Designing a nanobody against a plant MATH domain

How does a binder grip a surface where greasy rings, charged side chains and bare backbone lie side by side? Covering the rings is favorable, but polar groups stripped of water need new partners. That is the problem posed by the MATH domain of Arabidopsis thaliana At3g58240, a MATH domain and coiled-coil domain-containing protein.

The target sequence: DNKFTWVIKNFCSVSPKPIYSDQFLIGGNKWHILAYSKKRDGHQFLCLDLELVDCEFLPSEWRKVVKVSFTVVNFFSKKLSRQIGLKHCFNKKERSKGGSLFHLSELTDKKSGFLVDGEVEIVAQI

The starting nanobody: DVQLVESGGGLVQAGGSLRLSCAASGFTLSNFLMYWGRQAPGKGREWVSGISRSGSITAYASSVKGRFTISRDNAKNTLYLQMNNLKPEDTALYYCAKPLGRTWLGDLYWGQGTQVTVSS

In silico complex, binder last:
Amino acid sequence: DNKFTWVIKNFCSVSPKPIYSDQFLIGGNKWHILAYSKKRDGHQFLCLDLELVDCEFLPSEWRKVVKVSFTVVNFFSKKLSRQIGLKHCFNKKERSKGGSLFHLSELTDKKSGFLVDGEVEIVAQI
Amino acid sequence: DVQLVESGGGLVQAGGSLRLSCAASGFTLSNFLMYWGRQAPGKGREWVSGISRSGSITAYASSVKGRFTISRDNAKNTLYLQMNNLKPEDTALYYCAKPLGRTWLGDLYWGQGTQVTVSS
């Protein structure tokens, strides 16, 4: 109900240019997820953002405090999955919020369990 | 109709070995990641091991790593769990499981289980 699952097929990696999930409706608002990389201290990190879509159709004073958790699913175990939570007051000026989750090298390691059969699975729960 | 039938359990002395089998029917095993789980008396069900569709990637709970080996024979539609150096705390009902969706996130279809009892 308050959960959106994004399966990225044929995954190789992510770049600073984001890739976008399909749009989804939760809590009466339309969203999508952005996935991209960010370099920090010589390491590439997976970053995930929640972004408000079609905000021009919302009242000018619209705002909403949203708690979102992102999980990058380990295909074999919940305990091995990686999760980040954030809280943000979305409005028409601040439509996107996210964070760095973990090293991209860990995500793409074939034995880690995050990239299996060319697929990565990300769950957003609002 | 999907069925998972576990076998190969029994009574074994500590330090011994058992090989569990899970015969799958009603679906093509090679299309799914597969899991083993176990349930000790008075405890909840816990994840033991998982294996990718091809068998090339495996994962284990820390309590069994180095002692248990999951494998699959997709041509025989069968999943296996080799259990070595068994300990009394491994005593449990062992189940194989098929995801209804892509992963453990959704519901799992569980077999009826096979009992493993490890005596000291």

Numbering is sequential along each chain and follows no antibody scheme. Every structure and binding outcome here is a computed prediction, with nothing measured.

At the start, the binder's Leu33, Tyr35, Trp47, Ile57, Ala59 and Thr103 gather around a target loop bearing Phe75 and Phe76. In CDR3, the third binding loop, Trp104 lies along the same stretch, and Arg102 forms salt bridges with target Glu119 and Glu121. In CDR2, Arg53 pairs with target Asp117. Each design makes swaps in the baseline, the best binder so far.

If we introduce L29F+R102G+W104R+L105W, what we see is far looser predicted binding. No reliable pose emerges, so only the old contacts can guide us. Glycine cannot replace Arg102's pairing with the target's glutamates, and Arg104 puts a charge where a ring covered target Val73 and Phe76. Either could be costly. The baseline stays.

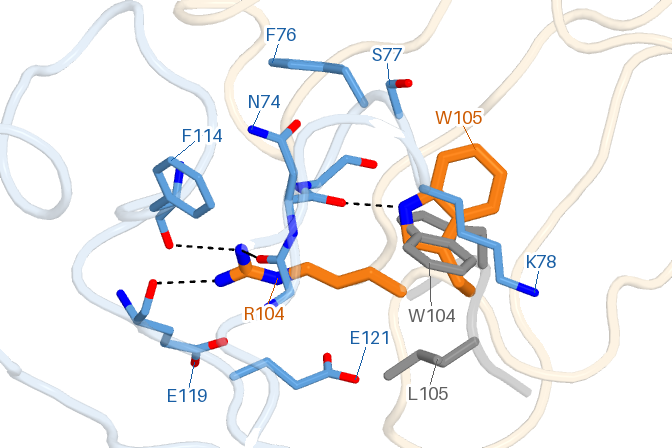
W104R and L105W near target Val73 to Lys78, with the old binder laid onto the new pose, old side chains gray, new ones orange and target residues blue. Here and below, any dashes link polar atoms that lie close in one sampled model; the description keeps to bonds found in a majority of the models.

Were the binder to take on L29F+I57Q+W104F, the result would be an improvement in predicted binding. Ile57 rested against target Phe76, whereas Gln57 touches target Val116 and hydrogen bonds to the backbone of Lys110, Leu115 and Asp117. An amide both donates and accepts hydrogen bonds, which suits exposed backbone. The smaller Phe104 keeps only target Ser77 and Lys78, and position 29 makes no lasting contact either way. Gln57 is a plausible source of the gain, though it is not isolated. All three swaps enter the baseline.

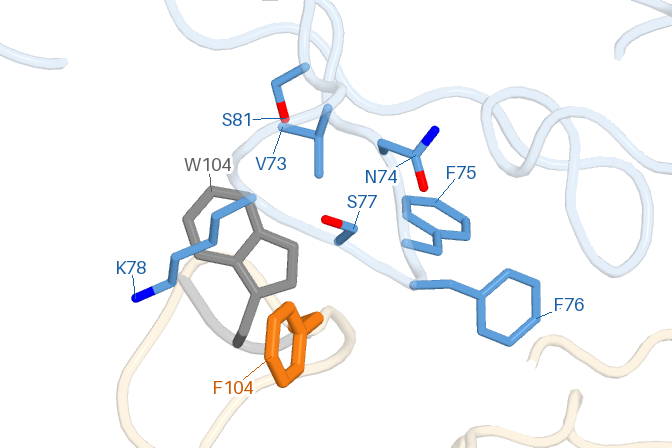
W104F beside target Val73 to Lys78 and Ser81.

Next comes L105W, and predicted affinity is about maintained. Leu105 touched target Val73, Lys78 and Val123. Tryptophan gives up Val123 and a backbone hydrogen bond to Lys78, but reaches target Thr71 and Ser81 and bonds to the backbone of Asn74. The trade appears even, and the swap is not kept.

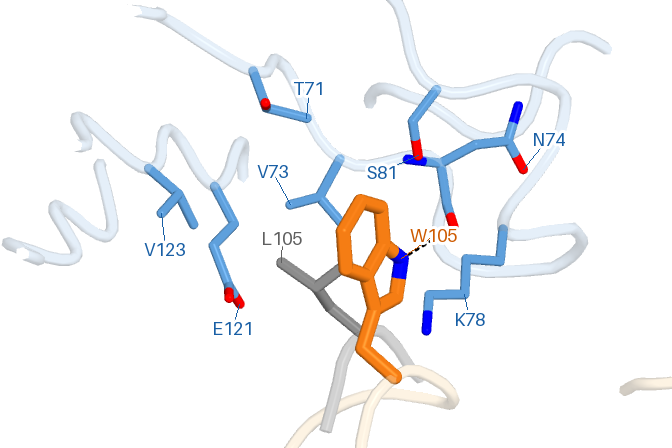
L105W among target Thr71, Val73, Asn74, Lys78, Ser81 and Val123.

With L33Y+T103G+F104L+L105W, the modelled interface is likely worse than the baseline's. Thr103 lay against target Phe75 and hydrogen bonded to Glu121, while glycine only brushes Phe75. Leu104 moves to target Val73, Trp105 makes only glancing contact, and the binder's arginines lose their salt bridges. Tyr33 trades target Phe76 for Val116. CDR3 seems to lose its footing, and the swaps are dropped.

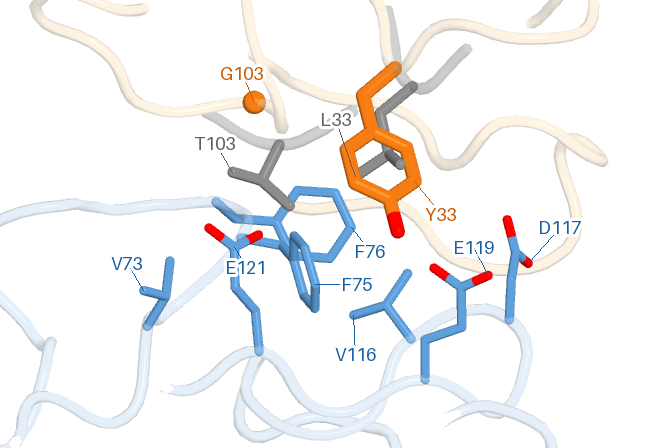
L33Y and T103G with target Phe75, Phe76, Val116 and Glu121.

Q57L is likely a large setback. Leucine has no amide to bond with the target backbone as Gln57 does, and the binder finds no dependable pose. This lone swap suggests that the baseline relies on those bonds, even though the starting design managed to dock with isoleucine here. Gln57 stays.

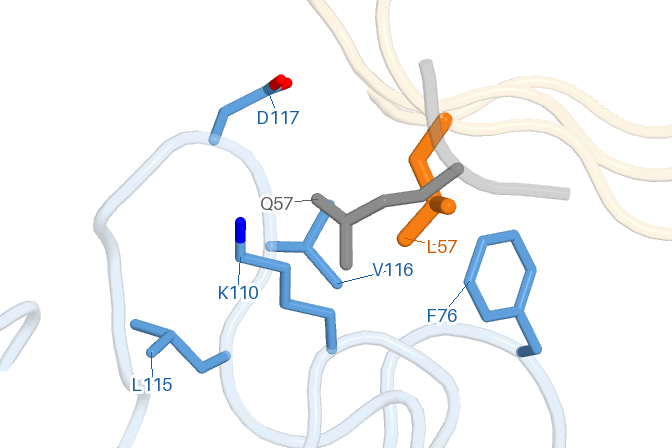
Q57L near target Phe76, Lys110 and Leu115 to Asp117.

If we introduce L105W+D107P, predicted binding holds roughly steady. Trp105 again exchanges target Val123 for Thr71 and Ser81, and neither residue at 107 keeps in contact with the target. Phe104 gains target Val73 and Asn74 as Thr103 leaves Phe75. The baseline is unchanged.

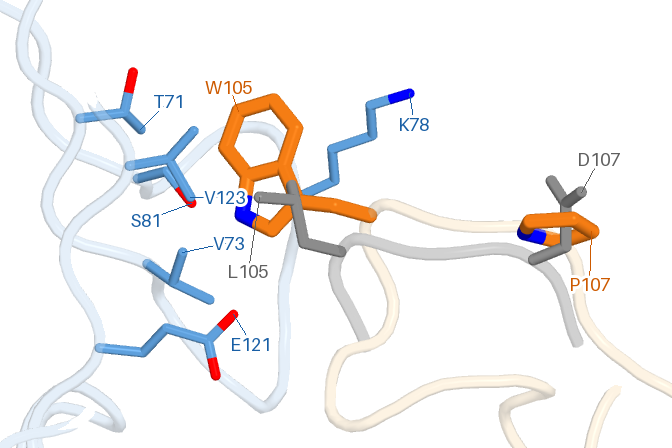
L105W and D107P with target Thr71, Val73, Lys78, Ser81 and Val123.

Were the binder to take on Q57N+R102K+F104M+L105W, the result would be a loss of predicted binding. Asn57 preserves glutamine's backbone bonds, Met104 moves onto target Val73 through Phe76, and Trp105 sits much as in the previous design. Lys102, however, loses the salt bridge to target Glu119 despite its positive charge. Arginine's longer reach and forked tip may matter, though the other swaps could share the blame. None is kept.

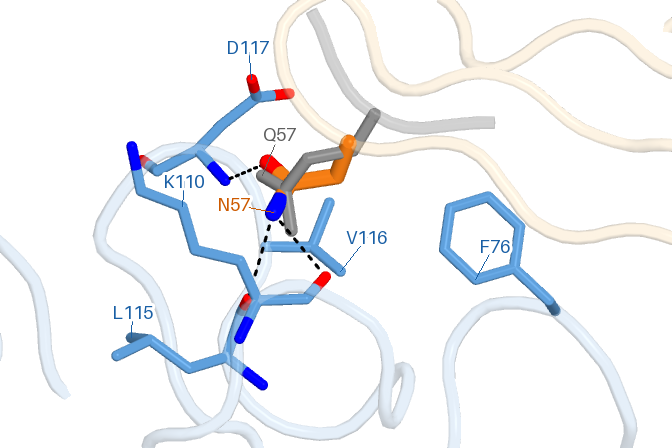
Q57N near target Phe76, Lys110 and Leu115 to Asp117.

Next comes N31D+G50K+T58A+L105W, and predicted affinity improves. The pose shifts. Where Gly50 only grazed target Phe76, Lys50 lies against Phe75 and bonds to its backbone, a fitting job for a greasy stem with a polar tip. Trp105 now spans target Phe75 through Lys78 and bonds to the backbone of Asn74. Asp31 has no lasting contact and Ala58 hardly any. The binder's Ser54 and Ser56 gain bonds to target Asp117, while Arg53 loses its salt bridge there. Since L105W alone was neutral, any benefit from it seems to need company. This becomes the baseline.

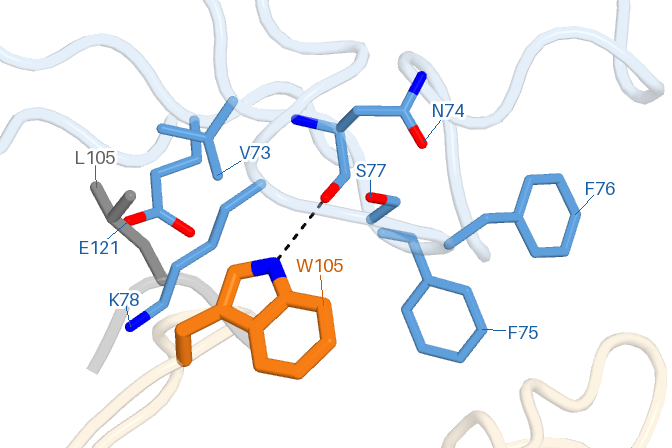
L105W alongside target Val73 to Lys78 and Glu121.

With L33Y+R102G+F104L, the modelled interface is likely worse than the baseline's. In the shifted pose, Phe104 sits among target Val73, Phe75, Val116 and Glu121, and leucine falls short of Val116. Gly102 forfeits the salt bridge to target Glu119, while Tyr33 touches Phe75 as leucine did. Either CDR3 loss could explain the result, and the design is set aside.

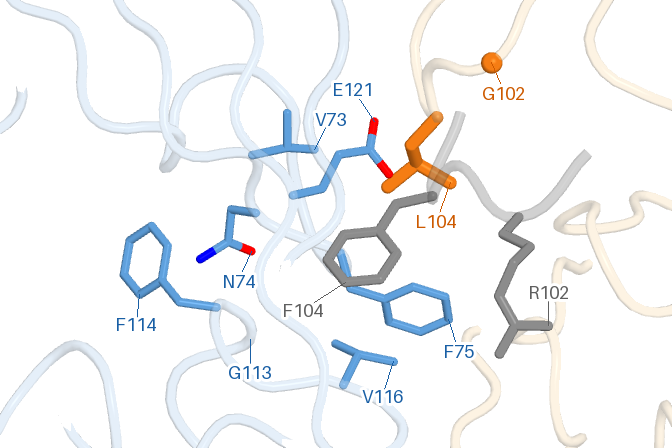
F104L and R102G with target Val73, Phe75, Val116 and Glu121.

A58T is likely a wash. Alanine and threonine both merely skim target Phe75 and Phe76, so this reversal suggests that T58A contributed little to the earlier gain. Ala58 remains.

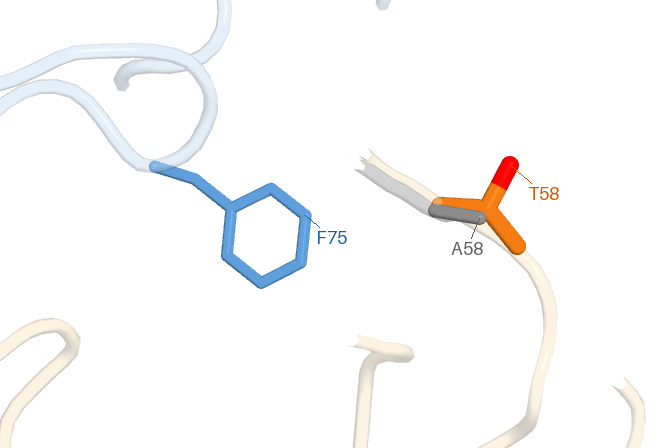
A58T beside target Phe75.

If we introduce L33I, what we see is slightly tighter predicted binding. Both isomers rest against target Phe75 from CDR1, so the contacts do not explain the small difference. Ile33 joins the baseline.

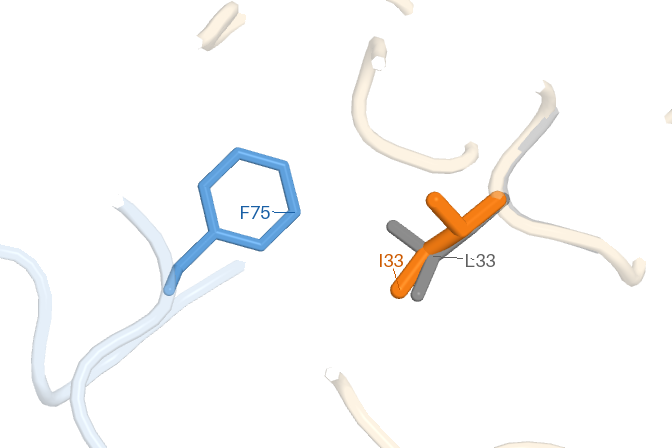
L33I beside target Phe75.

Were the binder to take on S52Y+W105L, the result would be a large loss of predicted binding. Ser52 touched only target Phe75, and tyrosine adds Val116, Asp117 and a hydrogen bond to Glu119. But the pose shifts, and the binder's Arg53, Ser54 and Ser56 lose hydrogen bonds to target Asp117. Leu105 retains only Lys78 of the target stretch that tryptophan covered. Crowding at 52, lost coverage at 105, or both may be responsible. Neither swap is kept.

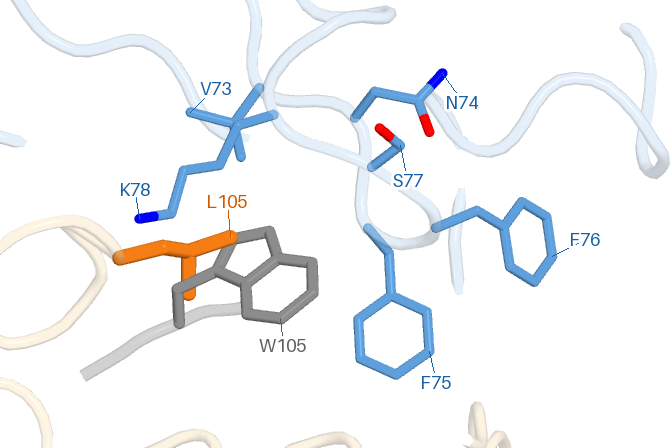
W105L alongside target Val73 to Lys78.

Next comes A58T+G101T+T103G+F104L, and predicted affinity worsens. Positions 58 and 101 have little or no contact before or after. Gly103 nearly lets go of target Glu121, and both Leu104 and Trp105 miss target Phe75. Smaller side chains and glycine's flexibility may loosen CDR3. The baseline stands.

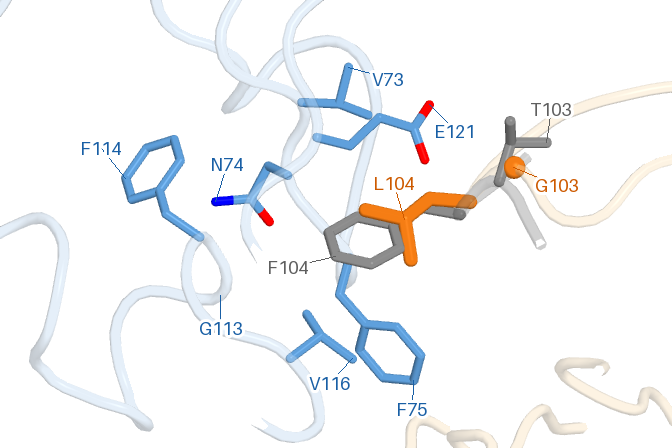
F104L and T103G with target Val73, Phe75, Val116 and Glu121.

With S56D+D107P, the modelled interface is likely better than the baseline's. Ser56 hydrogen bonded to target Asp117, whereas Asp56 forms a salt bridge with target Lys110, and the binder's Arg53 renews its own with Asp117. Pro107, like the aspartate before it, has no lasting contact. The charge pairing is the more visible explanation, although proline might help by stiffening CDR3. Both swaps are carried forward.

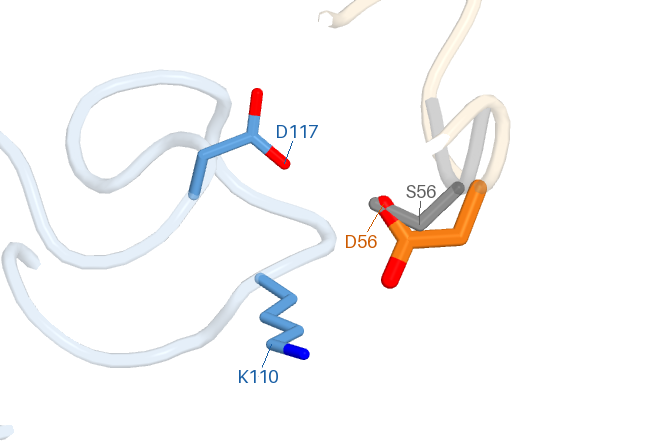
S56D with target Lys110 and Asp117.

R102G+F104R is likely a setback. Arg104 keeps phenylalanine's contacts and adds hydrogen bonds to the backbone of target Val73, Phe114 and Glu119. Those bonds may not repay the cost of placing a charge among greasy side chains. Gly102 also surrenders the salt bridge to target Glu119, and relieving the like-charge contact with target Lys9 does not rescue the design. The baseline stays.

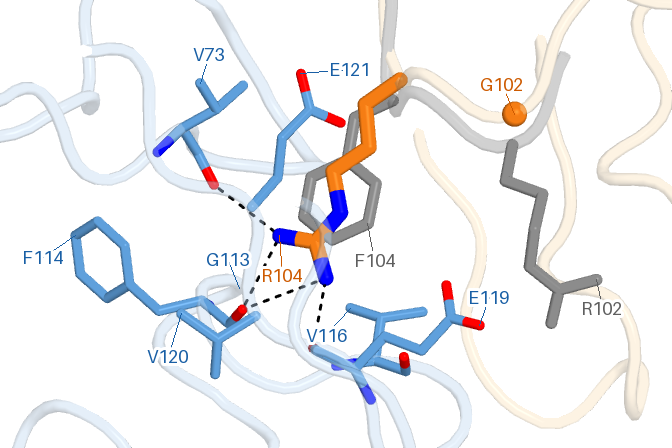
F104R and R102G with target Val73, Phe114, Val116, Glu119 and Glu121.

The best design overall carries L29F+N31D+L33I+G50K+S56D+I57Q+T58A+W104F+L105W+D107P. Its interface is modelled with confidence, and it is predicted to bind far better than the start.

Its sequence: DVQLVESGGGLVQAGGSLRLSCAASGFTFSDFIMYWGRQAPGKGREWVSKISRSGDQAAYASSVKGRFTISRDNAKNTLYLQMNNLKPEDTALYYCAKPLGRTFWGPLYWGQGTQVTVSS

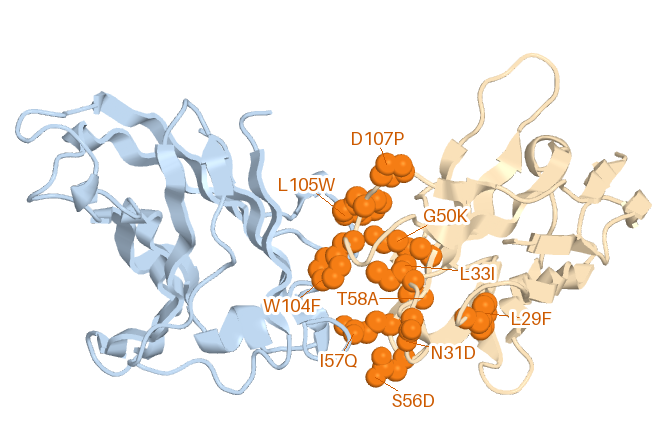
The whole final complex, with the target pale blue, the binder pale orange and side chains that differ from the start as orange spheres.

The predictions favor a binder that covers the target's Phe75 loop while satisfying the polar groups around it. The covering comes from phenylalanine at binder position 104 and tryptophan at 105, supported by lysine at 50 and, as a slight preference, isoleucine at 33. The clearest polar preference is an amide at 57, facing the target backbone at Lys110 and Leu115. Around it, the binder's Asp56 pairs with target Lys110, Arg53 and Ser54 hold target Asp117, and Arg102 meets target Glu119.

The predictions argue directly against leucine at 57. Less certainly, because these swaps came in groups, they disfavor a bulky ring at 52, tyrosine at 33, glycine or lysine at 102, glycine at 103, a nonaromatic residue at 104, and a return to leucine at 105 in the final pose. They favor side chains that match the local chemistry and leave their neighbors' bonds intact over those that simply add contacts.